# Side-chain swaps in a nanobody against archease

A phenylalanine lies among leucines and an isoleucine on a helical face of archease from Thermodesulfobacteriota, with arginines and glutamates nearby. This face was the site for a 118-residue nanobody. All structures and binding outcomes described here came from computation, and none was measured.

Target sequence (possibly one domain of the protein): MNRELYRYNFDSKVPIRDIEESLLLAVLAAESLHGRSLVRLDASFCLDSHKRSCVVDAATEVGRAIARIFTGFLTREFGEEAFQVERVGDGPVIGPELKATGAA

Starting nanobody: QVQLQESGGGLVQAGGSLRLSCAGSGRFSDGYLIAWFRQAPGKEREFVSSINQKTGSTVYRDSVKGRFTIARDNAANAVYLQMNSLKPEDTAVYYCAAIDIGEPTIYWGQGTQVTVSS

Co-folded model of the target and the binder:
Amino acid sequence: MNRELYRYNFDSKVPIRDIEESLLLAVLAAESLHGRSLVRLDASFCLDSHKRSCVVDAATEVGRAIARIFTGFLTREFGEEAFQVERVGDGPVIGPELKATGAA
Amino acid sequence: QVQLQESGGGLVQAGGSLRLSCAGSGRFSDGYLIAWFRQAPGKEREFVSSINQKTGSTVYRDSVKGRFTIARDNAANAVYLQMNSLKPEDTAVYYCAAIDIGEPTIYWGQGTQVTVSS
């Protein structure tokens, strides 16, 4: 089974609080699309405020929705130049634990 | 682009009720997810409640469950937050956010002050 992770790195000019709010809103939107139970089971993401990075597990339908919506929010709010996103390929991820509930 | 206007804030005694409304200018459609956030002085802004306008599905912060109700007012093309059994800790500026999932994009309101006196 392939692991698909999207890693975001944020320009220092983007407030971390705005990133956190955008991620929360993307998760809420995913709940509206797929139901709260499925999001709680399948969603996996981690925002590291100190490193100014976020990882979203996009291997599930829910995770892909969160990543797409979150990326769209970031682009519309801050512009494409405010962050970089990369798809982390197959194989083990050397990074932070991905299982987080993210909800406020 | 949509601009949101919150209304209904004010001063109320503990145990009282207020009803906040979020209305949009421009294309404020029932396809938007509507959320309320609040921010007290010196604290981080926090999620309060949301509604999916098409499905009616709602989410509430645990501390407001049973006291606050979010609902769509289709006649007024608005979403309201009914706040009952208000407590001093509910004192904050309340912000409406409209989420267009299809773009996607977020529209934020300017905020309305709610003050609950003991």
């Amino acid at each position: 089974m392939n692991r698909e992770l999207y890693r975001y790195n944020f320009d220092s000019k983007v407030p971390i609080r705005d990133i956190e709010e955008s991620l929360l809103l993307a998760v809420l939107a995913a709940e509206s699309l797929h139901g709260r139970s499925l999001v709680r089971l399948d969603a996996s993401f981690c925002l590291d405020s100190h490193k100014r990075s976020c990882v979203v597990d996009a291997a599930t339908e829910v995770g892909r929705a969160i990543a797409r919506i979150f990326t769209g929010f970031l682009t519309r709010e801050f512009g494409e130049e405010a962050f970089q996103v990369e798809r982390v390929g197959d194989g083990p991820v050397i990074g932070p634990e991905l299982k987080a509930t993210g909800a406020a | 682009q949509v601009q949101l206007q919150e209304s209904g804030g004010g001063l109320v005694q503990a145990g009282g009720s207020l009803r906040l409304s979020c209305a949009g200018s421009g294309r404020f459609s029932d396809g938007y997810l509507i959320a309320w956030f609040r921010q007290a002085p010196g604290k981080e802004r926090e999620f309060v409640s949301s509604i999916n306008q098409k499905t009616g599905s709602t989410v509430y912060r645990d501390s407001v469950k049973g006291r606050f109700t979010i609902a769509r007012d289709n006649a007024a093309n608005a979403v309201y937050l009914q706040m009952n059994s208000l407590k001093p800790e509910d004192t904050a500026v309340y912000y409406c956010a409209a989420i267009d999932i299809g773009e996607p994009t977020i529209y934020w309101g300017q905020g309305t002050q709610v003050t609950v006196s003991s």

Residues are numbered sequentially along each chain, not by an antibody scheme. Each round made one swap in the nanobody and compared the result with the reference, the best design up to that point.

## Round 1: S50N

S50, in CDR2, only grazed target L28. With asparagine there, predicted binding was essentially unchanged. N50 lay more fully against L28, but a polar amide probably had little to gain from a leucine. The starting design remained the reference.

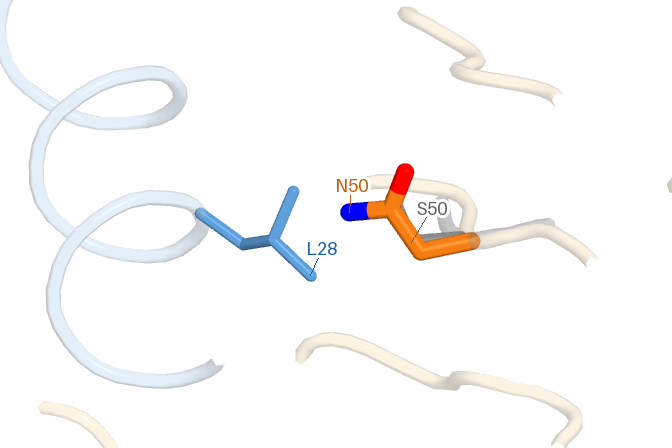
S50N beside target L28, with the old side chain in gray, the new one in orange and the target in blue. In every panel, a dashed line is a polar contact in that particular model; the discussion ignores those that don't recur across predictions.

## Round 2: I99V

I99, in CDR3, rested against target L25 and F73. Shortening it to valine improved predicted binding, and this design became the reference. V99 kept both contacts, while the backbone of nanobody T58 gained a hydrogen bond to target R36. The smaller hydrophobic side chain may have let the nanobody settle more comfortably.

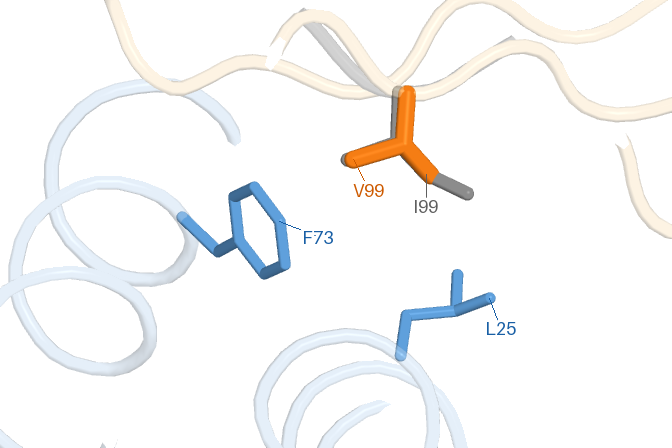
I99V with target L25 and F73.

## Round 3: Y32F

Nanobody Y32, in CDR1, had no lasting contact with the target. Phenylalanine scored about level with it in the prediction and was not adopted. F32 made no steady contact either, so the missing hydroxyl apparently mattered little.

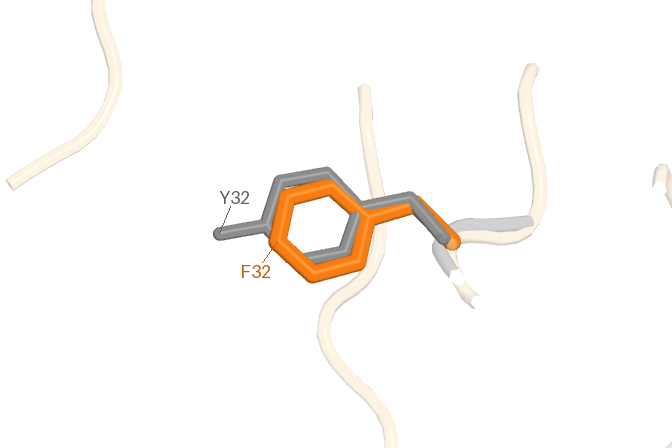
Y32F, with no target residue near enough to draw.

## Round 4: N52A

N52, in CDR2, lay against target S32 and formed a hydrogen bond with it. Alanine came out ahead in the prediction and joined V99 in the reference. A52 hardly reached S32, so the contacts did not explain the gain. One possibility is that the hydrogen bond had not repaid the cost of stripping water from the amide.

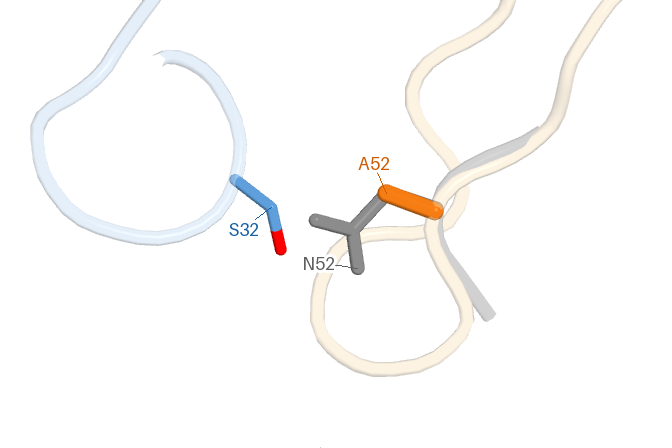
N52A with target S32.

## Round 5: Y32F

The CDR1 swap was repeated with A52 in place, where nanobody Y32 still lacked a steady target contact. Again the prediction showed no real change. F32 also stayed clear of the target, and tyrosine was retained.

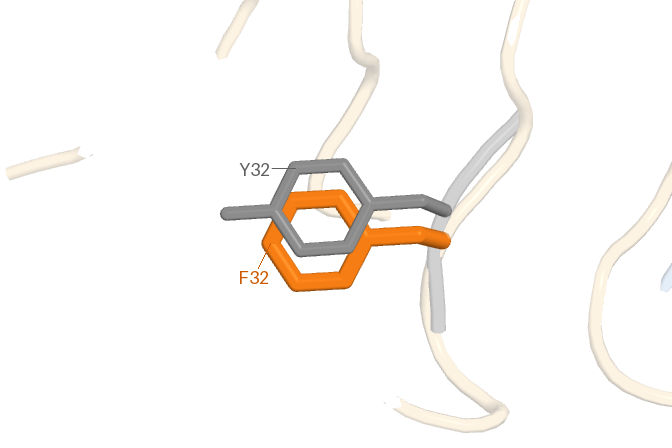
Y32F, with no target residue in drawing range.

## Round 6: T58V

T58, in CDR2, hydrogen-bonded to target R36 through its backbone. Valine, similar in shape but nonpolar, left predicted binding about the same and was not kept. V58 only brushed R36, while framework E44 gained a salt bridge to target R17. Either these changes offset each other or neither counted for much.

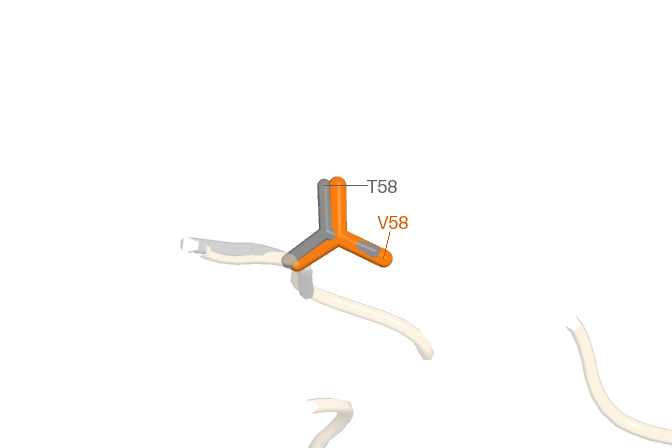
T58V, with no target residue close enough to be shown.

## Round 7: E103D

E103, in CDR3, formed a salt bridge with target R76. Aspartate brought neither a predicted gain nor a loss, so glutamate stayed. The shorter acid preserved the bridge, perhaps because the long arginine side chain could adjust.

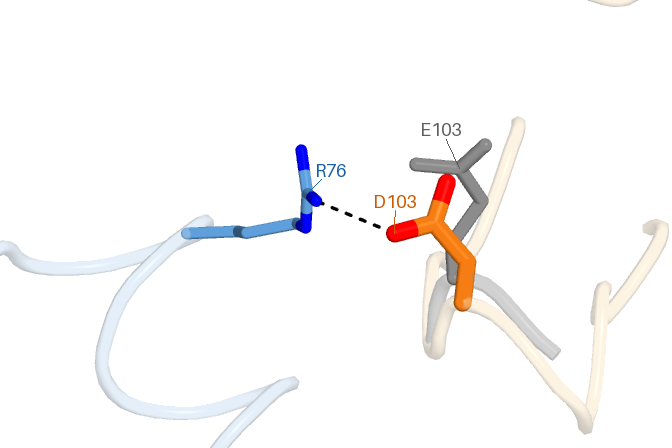
E103D with target R76.

## Round 8: S57Y

S57, in CDR2, made a hydrogen bond to target R36. Tyrosine reduced predicted binding and was set aside. It lay against R36 without that bond, and the neighboring T58 backbone bond disappeared too. The ring probably interfered with a close polar approach to the arginine.

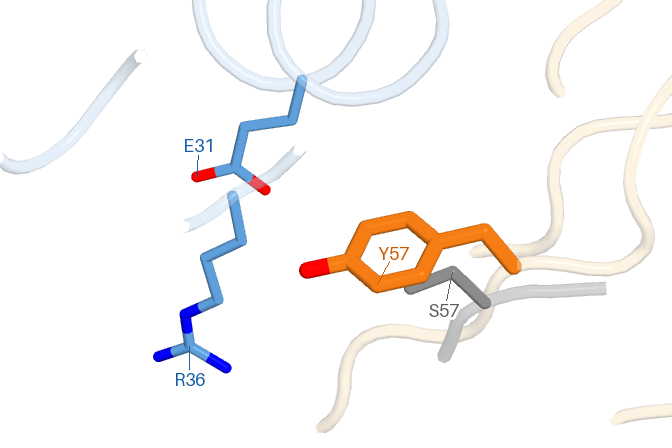
S57Y with target E31 and R36.

## Round 9: I101W

I101, in CDR3, touched target A29 and L33. Tryptophan caused a large predicted loss, and the reference stood. W101 reached more of the target, adding S32 and I69 to those partners. The rigid indole was probably too bulky to sit well there, however much surface it touched.

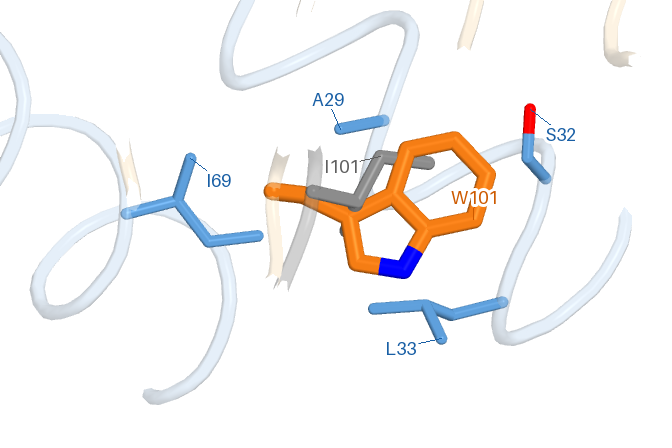
I101W with target A29, S32, L33 and I69.

## Round 10: E103Q

This swap removed the charge from E103, the CDR3 salt-bridge partner of target R76. Predicted binding held roughly steady, and the reference was unaltered. Q103 kept only marginal contact with R76, while framework E44 paired with target R17. The original bridge seemed dispensable, although the new one may have compensated.

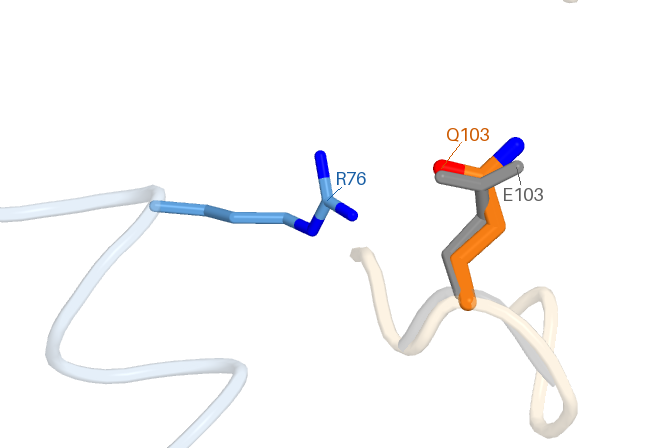
E103Q with target R76.

## Round 11: S57R

Arginine replaced S57 and its hydrogen bond to target R36. The variant scored below the reference in the prediction and was dropped. R57 formed a salt bridge with target E31, and nanobody I101 picked up target I69. However, R57 also brought a positive charge against R36, and both CDR2 hydrogen bonds to that residue vanished. Bulk and repulsion plausibly outweighed the new contacts.

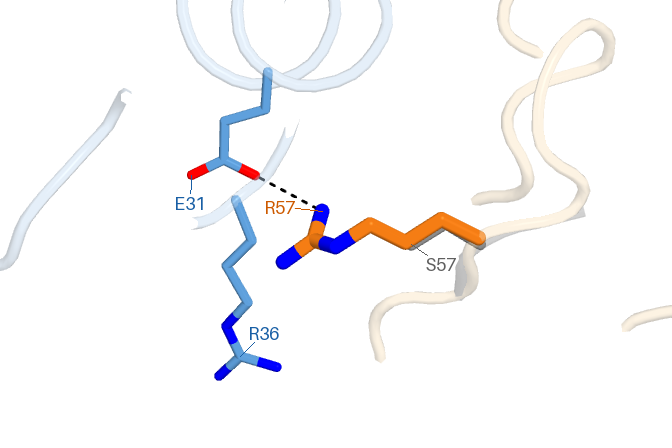
S57R with target E31 and R36.

## Round 12: V59F

V59, in CDR2, sat against target L28. Phenylalanine came out behind in the prediction, so valine remained. F59 still touched L28, and framework E44 gained its bridge to target R17. These contacts offered no clear cause for the loss, though the ring may have fitted less well.

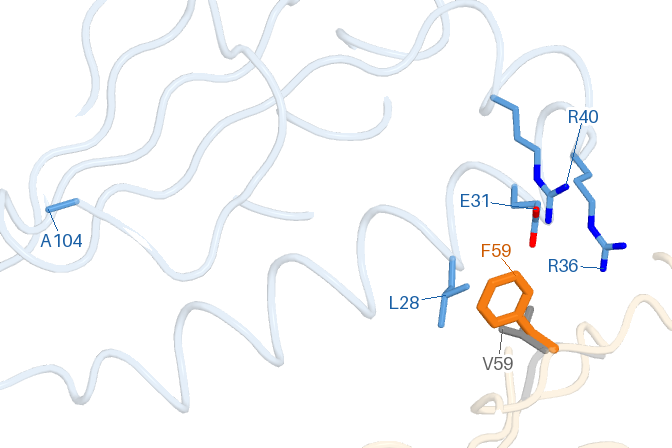
V59F with target L28, E31, R36, R40 and A104.

## Round 13: I106W

I106, in CDR3, shared target L25 and F73 with nanobody V99. Tryptophan was expected to reduce affinity sharply and was rejected. The modelling found no reliable binding arrangement, so new contacts could not be assigned. Crowding of this hydrophobic cluster was a plausible cause.

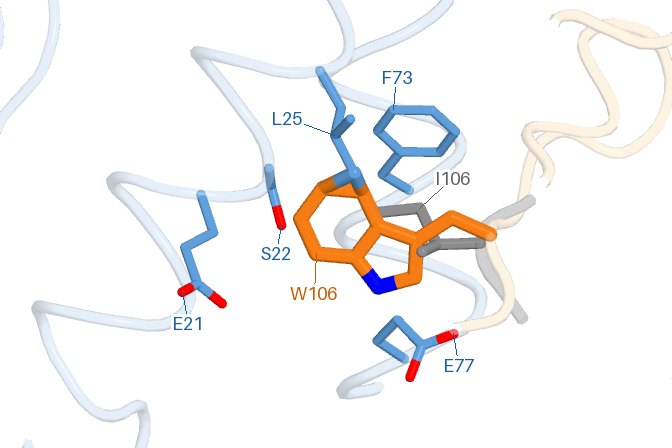
I106W with target E21, S22, L25, F73 and E77.

## Round 14: P104G

P104, in CDR3, lay over target I69, G72 and F73. With glycine, predicted binding fell steeply, and proline was kept. G104 merely skimmed G72, F73 and R76. Elsewhere, nanobody A52 moved against target S32, and the T58 bond to target R36 was lost. Glycine probably both left the surface uncovered and loosened the loop.

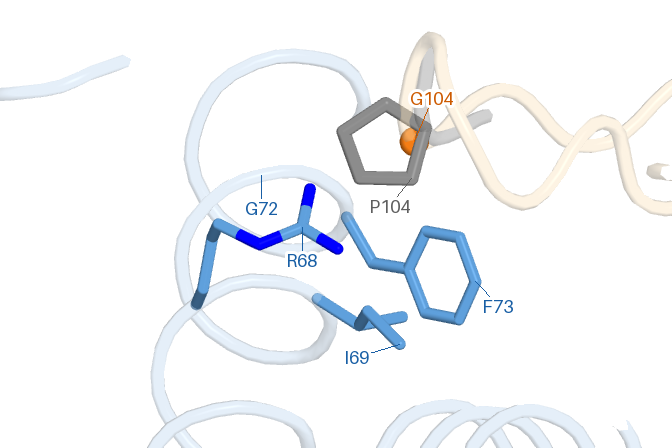
P104G with target R68, I69, G72 and F73.

## Round 15: S57F

Phenylalanine was next to replace S57, the CDR2 hydrogen-bond partner of target R36. The predicted loss was large, and serine stayed. Like tyrosine, F57 leaned on R36 while the bonds from positions 57 and 58 disappeared. Because T58V had tolerated losing the backbone bond, the likelier problem was a bulky side chain displacing serine and its own bond.

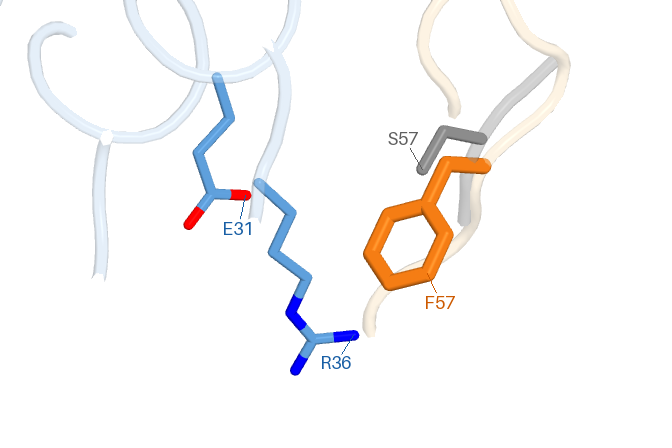
S57F with target E31 and R36.

## Round 16: P104F

An aromatic ring took the place of P104 over target I69, G72 and F73. Predicted binding was reduced, and the swap was discarded. F104 held all three contacts and added target R68. Since target G72 has no side chain, a compact residue can approach the helix closely there, and phenylalanine may have been too large to do so.

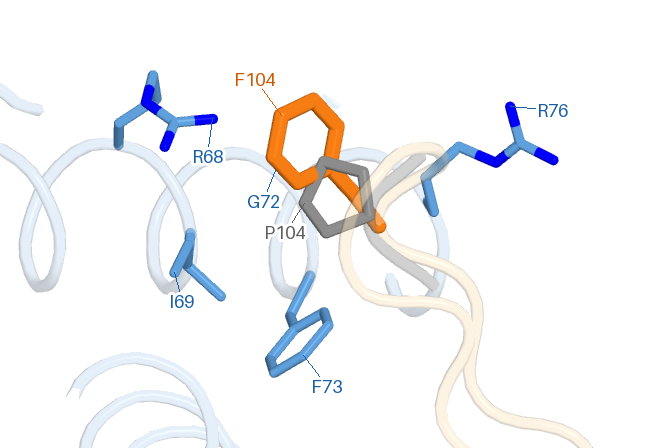
P104F with target R68, I69, G72, F73 and R76.

## Round 17: P104S

Serine was then tried in place of P104, against the same three target residues. It scored about even in the prediction, leaving proline in the reference. S104 maintained contact with I69, G72 and F73. Taken with glycine and phenylalanine, this suggested that a small side chain mattered more than proline's rigid ring.

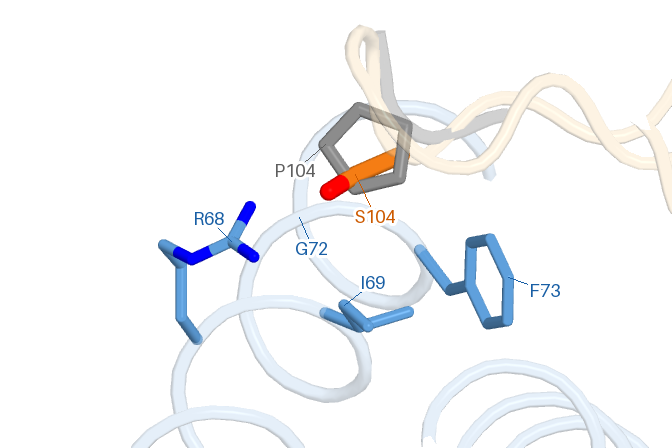
P104S with target R68, I69, G72 and F73.

## Round 18: V99T

V99, in CDR3, contacted target L25 and F73. Threonine produced a large predicted loss and was not carried forward. T99 kept F73 but lost L25, and the T58 bond to target R36 also went. Nanobody P104 gained a backbone hydrogen bond to target R76, and I106 reached target S22. Threonine nearly matches valine in shape, so the likely cost was placing a hydroxyl in a hydrophobic cluster.

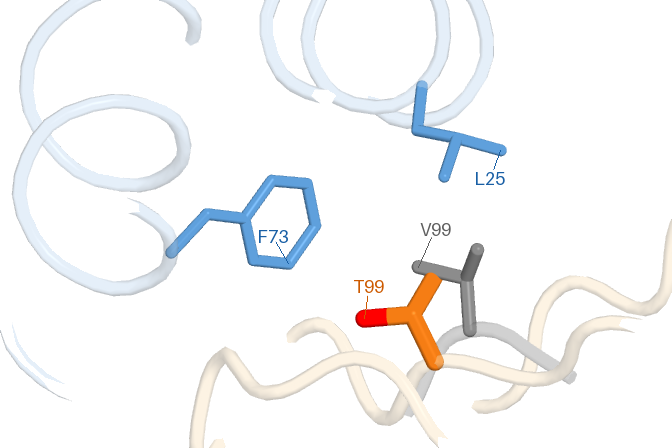
V99T with target L25 and F73.

## The final design: I99V and N52A

The best design carried I99V and N52A. It scored far above the starting nanobody in the prediction, with moderate confidence in the modelled interface.

Final nanobody: QVQLQESGGGLVQAGGSLRLSCAGSGRFSDGYLIAWFRQAPGKEREFVSSIAQKTGSTVYRDSVKGRFTIARDNAANAVYLQMNSLKPEDTAVYYCAAVDIGEPTIYWGQGTQVTVSS

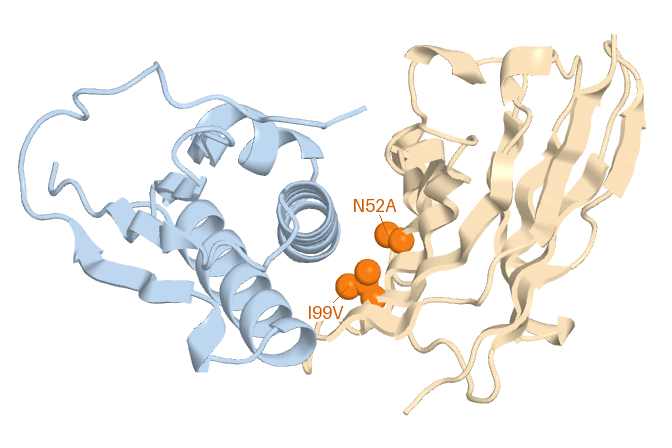
The final complex, with the target in pale blue, the nanobody in pale orange and the changed side chains as orange spheres.

## What this target wants from a binder

The predictions favored compact hydrophobic side chains in CDR3: valine at 99 and isoleucine at 106 against target L25 and F73, and isoleucine at 101 against target A29 and L33. Position 104 suited proline or serine over target I69, G72 and F73.

In CDR2, they favored alanine at 52, serine at 57 to bond with target R36, and valine at 59 against target L28. Nanobody L33, F37 and F47 supplied further hydrophobic contact, and R45 paired with target E21, but these positions were never varied. Nanobody positions 32, 50, 58 and 103 tolerated the swaps tried.

The changes to avoid, by these predictions, were aromatic rings at 57, 59, 101, 104 and 106, arginine at 57, glycine at 104 and a polar side chain at 99. Matching size and polarity to the surface appeared to matter more than adding contacts.